# Designing a minibinder for an arsenate reductase family protein from Eubacteriaceae

Target: MISRILDNVAVSKFTYDPDTDKLTTDYIGDSHHLTDEYRQNYDWDELSKPLPLFVYYPKCSTCRKAKKFLDDNGVAYQSRDIAADRLKAPELLALMGRSELPVRRFFNTSGKLYRERGLKDQVGQMSPEAAAACLAEDGMLVKRPILALPDRVILGFNEDKWRAFLNL

Starting binder: QSEREAIKKIAEKLGFRLIRMIVKGNGLIINFIFEKDGTLYIVEIEFLNSKRPSPKVVEIVEEILKRLLQ

Predicted complex (target, then binder):
């Protein structure tokens, strides 16, 4: 991992009220906030550290429960709607590799499309590359929700398991 | 076209490079990380009273970046 030290970090906050169409500047950070000493010790990788990725489908009741759990516990996360913004094959391959789970775990096996395509008889013989390509064809094939950290992945929502996964 | 790509293009026109865009909570908070001339700009936008993301996000980000340049 390559560390790059930036000269300055500026932090700003804005609030938008859609009812009045007003954008309020809450504060703007000074670009000269950090000294040269802090620049040398600035950990670019910490600022670049990815948030947990929450992969979901908005109309799924289990996904809504999972989202509420994350929000109630103050967890910051990136969200990805599998229908509106389907996962691409390289992304799926990376998730499966990070999980070290069988590829079938990434399929929505209770789903209508899974049954209609007869995937039950095929999934056990798929390479990770073949499974990733298959899942990328239609986001409705993808098991949801998924919560992914840089080093681990959890599939399906269970409150106790997600609490342990997030060290809550 | 995606909102992220549109924001990237608007930021580039103003001399900013989009590093990260993160949607937090129920879509009511968006965090950005931009870079310009060696300075990292961490920007948070909170959307009040919204039940869904605003269709004006790209315009709002452009206005924010203009305010940062002032």
């Amino acid at each position: 991992m390559i560390s790059r030290i930036l000269d300055n970090v500026a932090v700003s906050k804005f609030t938008y009220d859609p009812d009045t169409d007003k954008l309020t500047t809450d504060y703007i950070g000074d670009s000269h906030h950090l000294t040269d000493e802090y620049r040398q010790n600035y950990d670019w990788d910490e600022l670049s550290k990815p948030l947990p990725l929450f992969v979901y489908y908005p109309k799924c009741s289990t996904c809504r429960k999972a989202k509420k759990f994350l929000d109630d516990n103050g967890v910051a996360y990136q969200s990805r709607d599998i229908a509106a913004d389907r996962l691409k094959a390289p992304e799926l391959l990376a998730l499966m590799g990070r999980s070290e789970l069988p590829v079938r775990r990434f399929f929505n096996t209770s789903g209508k499309l899974y049954r209609e395509r007869g995937l039950k008889d095929q999934v056990g013989q798929m390479s990770p590359e073949a499974a990733a390509a298959c899942l990328a064809e239609d986001g409705m094939l993808v098991k949801r929700p998924i919560l992914a950290l840089p080093d681990r992945v959890i599939l399906g929502f269970n409150e106790d398991k997600w609490r342990a996964f997030l060290n809550l | 076209q995606s909102e992220r790509e549109a924001i990237k293009k608007i930021a580039e026109k103003l001399g900013f490079r989009l590093i990260r865009m993160i949607v937090k909570g129920n879509g009511l908070i968006i965090n950005f990380i931009f870079e310009k001339d060696g300075t990292l700009y961490i920007v948070e936008i909170e959307f009040l009273n919204s039940k869904r993301p605003s269709p004006k996000v790209v315009e709002i980000v452009e206005e924010i970046l203009k305010r940062l340049l002032q």

All structures and binding outcomes here are computer predictions, not measurements.

## The first and third strands

Trial 1 makes V23->I and K24->R. Against the starting design, the variant is predicted to bind tighter. Binder position 23, previously without a steady contact, now forms a backbone hydrogen bond with target Y77 and packs against it, while R24 settles onto target A76. The first strand seems better anchored, though the credit cannot be divided. Both substitutions carry forward.

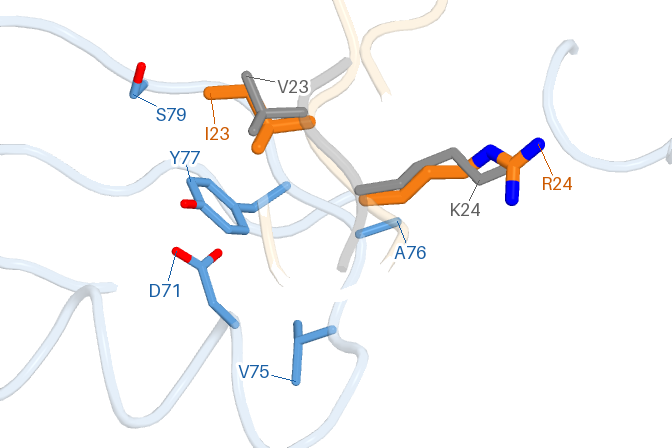
V23->I and K24->R near target A76 and Y77, with old side chains gray, new ones orange and target residues blue. Only one of the repeated predictions is pictured each time, with dashes for its possible hydrogen bonds; the description keeps to bonds found in a majority of the models.

Trial 2 applies R20->Y, I42->V and E63->Y, which together are predicted to be detrimental to binding. On the third strand, the smaller V42 keeps its backbone bonds but loses target V9 and Y42. Binder Y20 trades contacts with target K49 and Q78 for L47, while Y63 still rests on target L23. The pose shifts, obscuring the cause, and the running best stays.

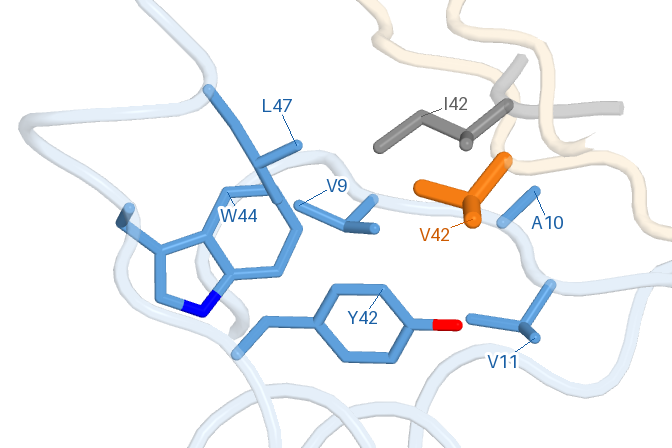
I42->V beside target V9, V11, Y42 and W44.

Trial 3 combines T39->F, E44->Q and I45->M on the third strand, and predicted binding suffers. Binder F39 spreads from target N8 onto V9, A10 and S31, but Q44 stops packing against target K13, and M45 only grazes target F14, as isoleucine did. Removing a negative charge beside a lysine may contribute. None is kept.

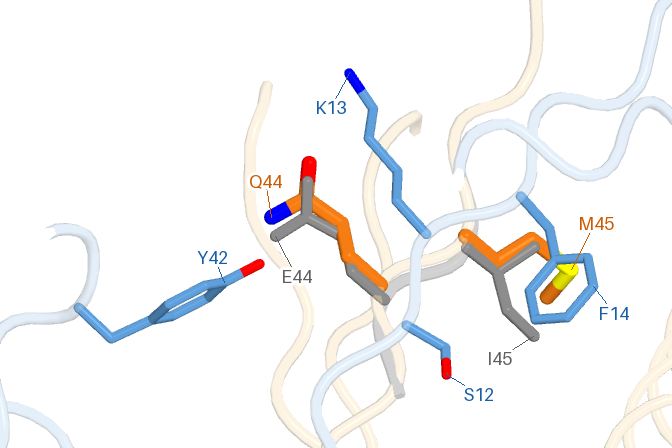
E44->Q and I45->M near target K13 and F14.

Trial 4 makes R20->M, F47->W and N49->R: likely no change in binding. Binder M20 gives up target K49 and Q78, W47 packs on target Y16 as phenylalanine did, and R49 loses a hydrogen bond to target D17. New bonds from neighboring loop residues to target D19 may compensate. The running best stays.

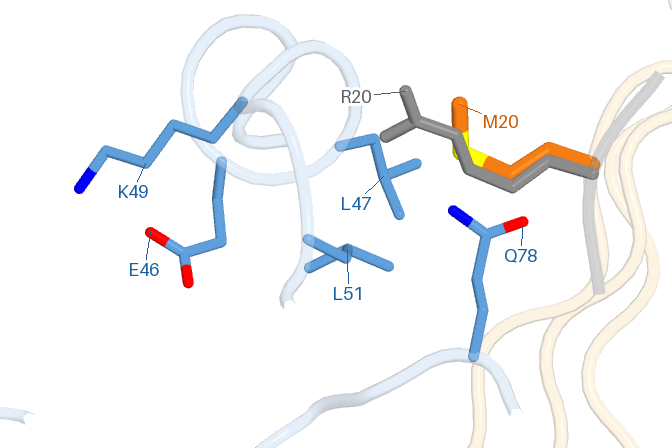
R20->M near target L47, K49 and Q78.

## The second helix and the neighboring sheet

Trial 5 makes L68->Y alone, which boosts predicted binding greatly. Leucine packed against target F14 and I28. Tyrosine keeps I28, reaches A10 and hydrogen bonds to S12. Its length and hydroxyl plausibly suit this partly polar strand edge in the current design, even though binder E63 and R67 lose contact with target L23. Y68 carries forward.

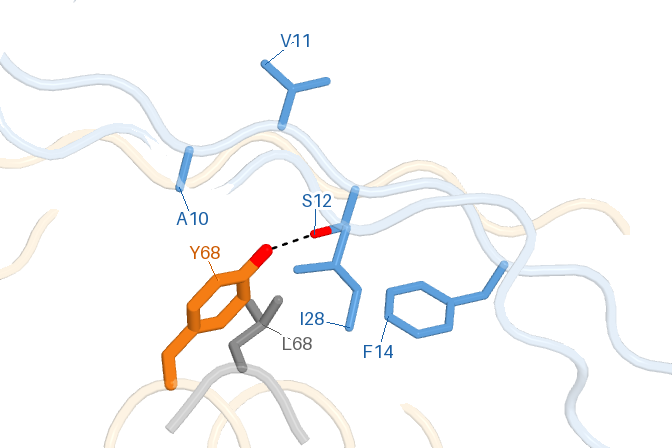
L68->Y among target A10, S12, F14 and I28.

Trial 6 makes R24->N, N31->D and L40->V. Of the two designs, the running best is the better predicted binder by far. Binder position 24 lets go of target A76, position 31 of target L47, and position 40 of target W44, although V40 keeps its backbone bonds. The combined loss of packing probably explains the drop. All are discarded.

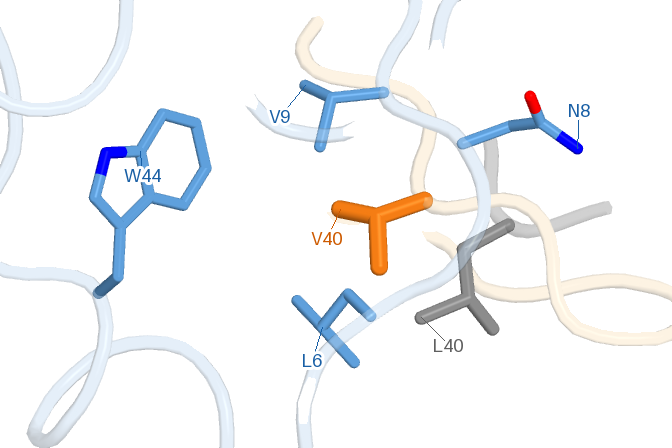
L40->V near target N8, V9 and W44.

Trial 7 makes E46->S, I60->L and E63->W, and the variant is predicted to bind much more weakly than the running best. Binder S46 keeps its backbone bonds but cannot form a salt bridge with target K13, and binder E44 loses its own bridge too. L60 retains target Y16 and L23, and W63 packs on L23. The lost charge pairs are the likeliest cause. None is kept.

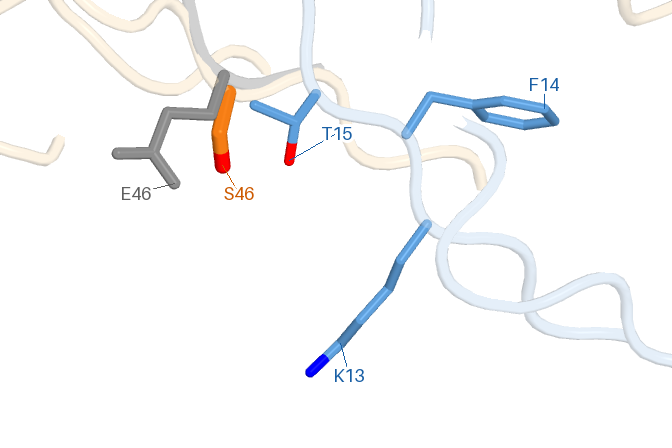
E46->S beside target K13, F14 and T15.

Trial 8 applies I23->V and R67->E, predicted to be neutral for binding. Binder V23 keeps both interactions with target Y77, suggesting that isoleucine's extra carbon is not essential here. E67 loses arginine's hydrogen bond to target T25, perhaps offset by new bonds from the binder to target Y42. The running best stays.

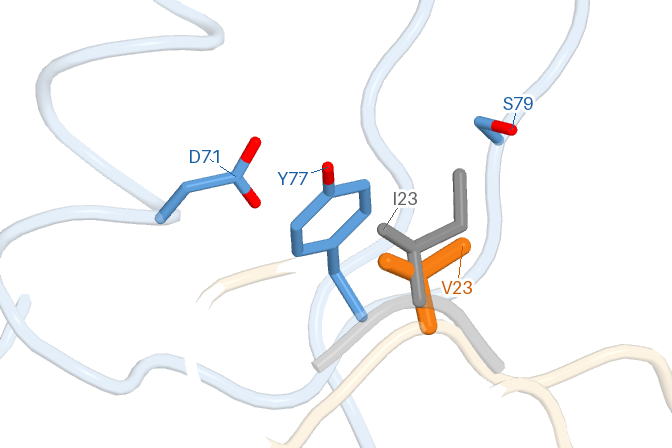
I23->V next to target D71, Y77 and S79.

## The first helix, strand edge and loops

Trial 9 combines R4->Y, I42->P and I60->L, and predicted binding improves. Binder R4 formed a salt bridge with target D85 but sat near the like-charged R80. Y4 removes that repulsion, lies across target S79, R80, D81 and A84, and hydrogen bonds to D85. Binder S2 gains target P58 and D81.

Proline has no backbone NH, and P42 loses the bond to target A10 and most of isoleucine's packing, keeping only V11 and S12. L60 preserves its contacts. This trial cannot separate the three effects, and all carry forward.

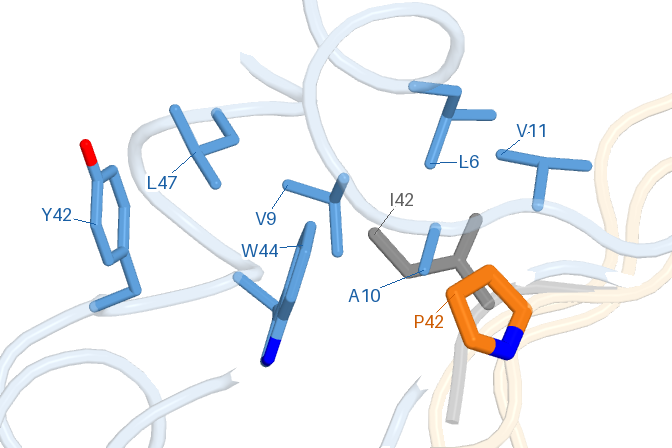
I42->P near target V9, A10, V11 and W44.

Trial 10 makes E5->A, G25->S and L48->K: binding is expected to stay about the same. Binder A5 loosens its contact with target A84, and S25, like glycine, has no steady partner. K48 keeps leucine's packing on target T15 and D17 and its backbone bond to Y16, probably because lysine's long stem can serve the same purpose. The running best stays.

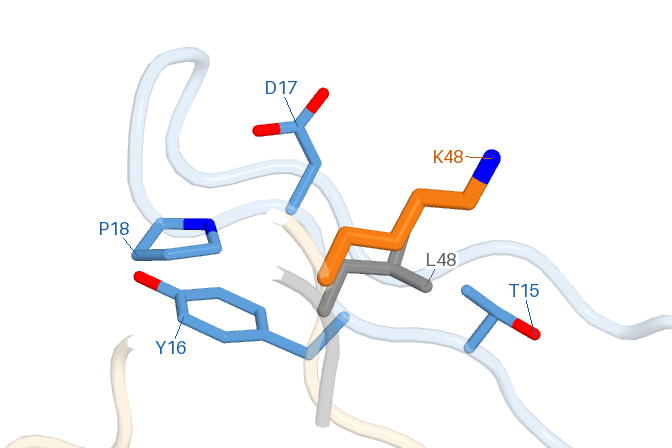
L48->K beside target T15, Y16 and D17.

Trial 11 makes I22->Y, P42->I and E44->Q, which sharply reduces predicted binding. Binder Y22 leaves target I2 and L51 for L47, and Q44 loses the salt bridge to target K13. I42 regains packing and the bond to target A10, but the pose shifts and binder S2 and Y4 lose contacts. All are discarded.

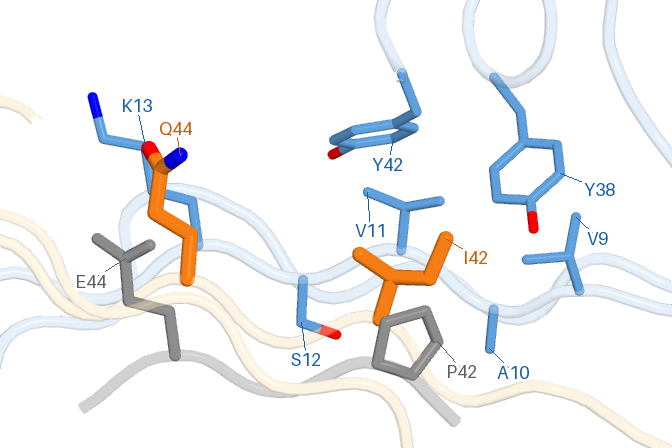
P42->I and E44->Q along target V9 through K13.

Trial 12 tests P42->I alone. Of the two, the running best is predicted to bind far better. Isoleucine adds packing on target V9 and the backbone bond to A10, yet binder S2 loses target P58 and D81, and Y4 loses target S79. Proline therefore matters in this design, possibly by shaping the strand so that the distant first helix seats well. P42 stays.

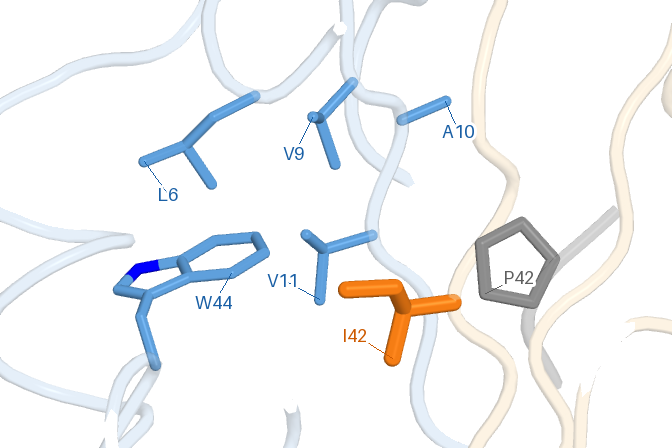
P42->I near target V9, A10 and V11.

## The periphery and charged contacts

Trial 13 makes I19->V, I45->T and E63->D, and the variant is predicted to bind far more weakly, with no reliable placement on the target. Binder I19 had no steady contact, while I45 and E63 only brushed target F14 and L23, respectively. These contacts do not explain the result, though a disturbed binder fold might. None is kept.

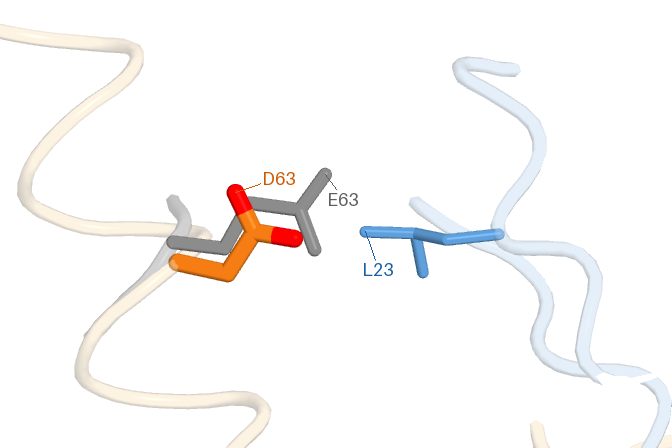
E63->D near target L23, with the variant overlaid on the earlier design's pose.

Trial 14 applies K8->R, I22->M and E46->Q, predicted to be highly detrimental. The original binder residues supplied a hydrogen bond to the target A84 backbone, packing on target I2 and L51, and a salt bridge to target K13, respectively. Glutamine cannot make that bridge, but the variant's pose is too uncertain to assign blame. The running best stays.

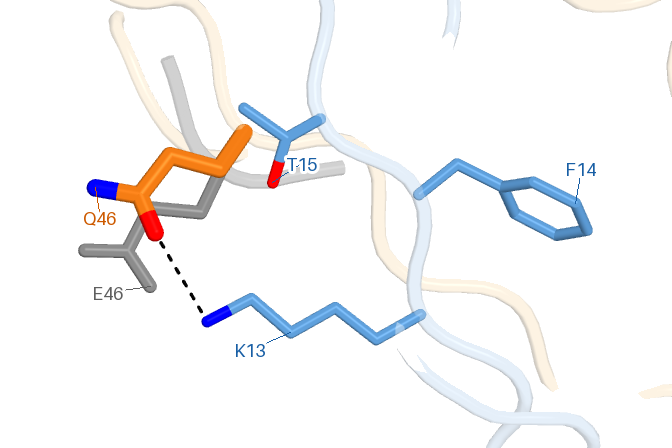
E46->Q near target K13, F14 and T15.

Trial 15 makes I10->V, and predicted binding is essentially unaffected. Neither side chain at this first-helix position steadily touches the target, which presumably makes the small trim harmless. The substitution is not kept.

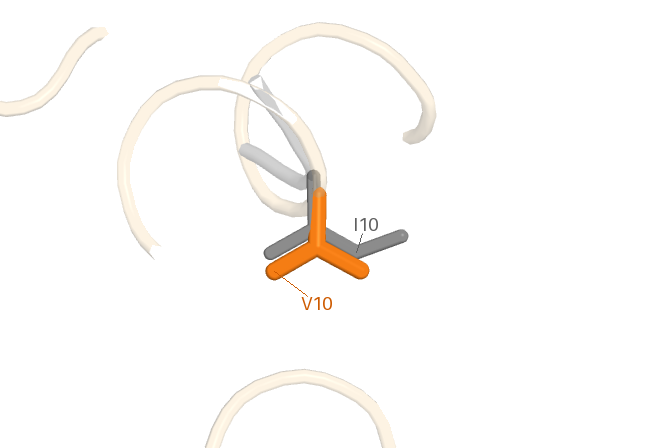
I10->V, with no target residue close enough to draw.

Trial 16 makes E5->A, T39->I and Y68->L: likely better binding. Binder A5 only skims target D81 and A84, I39 loses threonine's faint contact with target S31, and L68 gives up the hydrogen bond to target S12. Meanwhile, binder R67 regains target L23 and I22 gains target Q78.

Removing a negative charge near target D81 and D85 could help, but E5->A brought no net gain in trial 10. Tyrosine's earlier advantage may depend on the surrounding design, and no substitution here earns individual credit. All three carry forward.

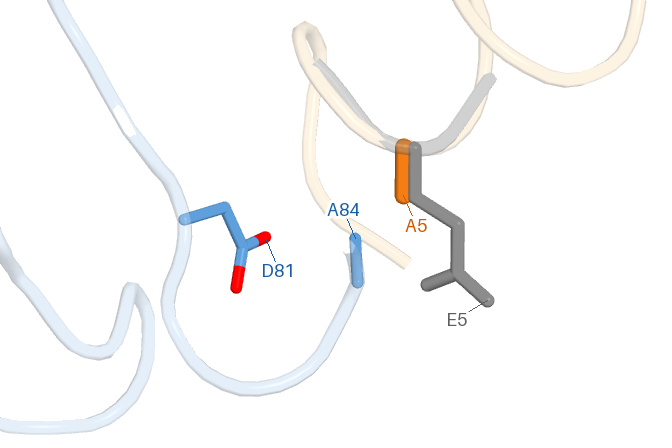
E5->A beside target D81 and A84.

## What the target wants

The trial 16 design is the overall best, predicted to bind far better than the start and with a confidently modelled interface.

Final binder: QSEYAAIKKIAEKLGFRLIRMIIRGNGLIINFIFEKDGILYPVEIEFLNSKRPSPKVVELVEEILKRLLQ

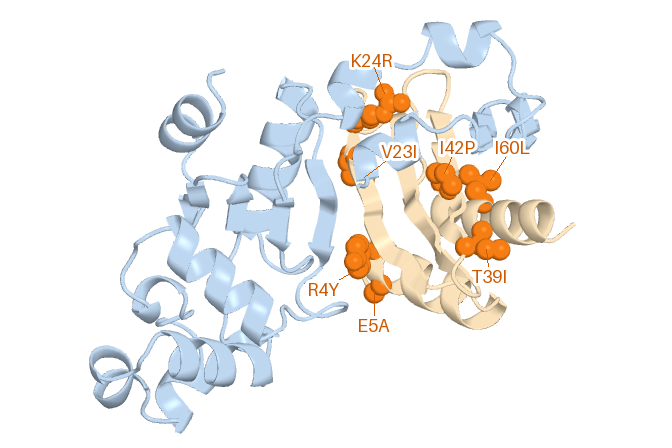
The final complex, with the target pale blue, the binder pale orange and side chains that differ from the start as orange spheres.

The predictions favor a binder that pairs with two target strands. Binder positions 42, 44, 46 and 48 make backbone bonds to target S12, F14 and Y16, while 21 and 23 pair with target S79 and Y77. Proline at 42 has direct support in the later design. Glutamates at 44 and 46 complement target K13, and every variant replacing either fared worse, though always alongside other substitutions.

Around these strands, the favored design places nonpolar side chains at binder 43, 47, 60 and 64 against target F14, Y16 and L23. It has isoleucine at 22 against target L51, isoleucine or valine at 23, and a long arginine at 24 over target A76. Tyrosine at 4 suits the mixed charges of target R80, D81 and D85. Positions 10 and 48 appear tolerant, and the preference at 68 seems to depend on context.

The predictions argue against neutralizing the two glutamates, shortening several packing side chains together, or restoring isoleucine at 42 for its extra local contacts, which come with losses elsewhere in the interface.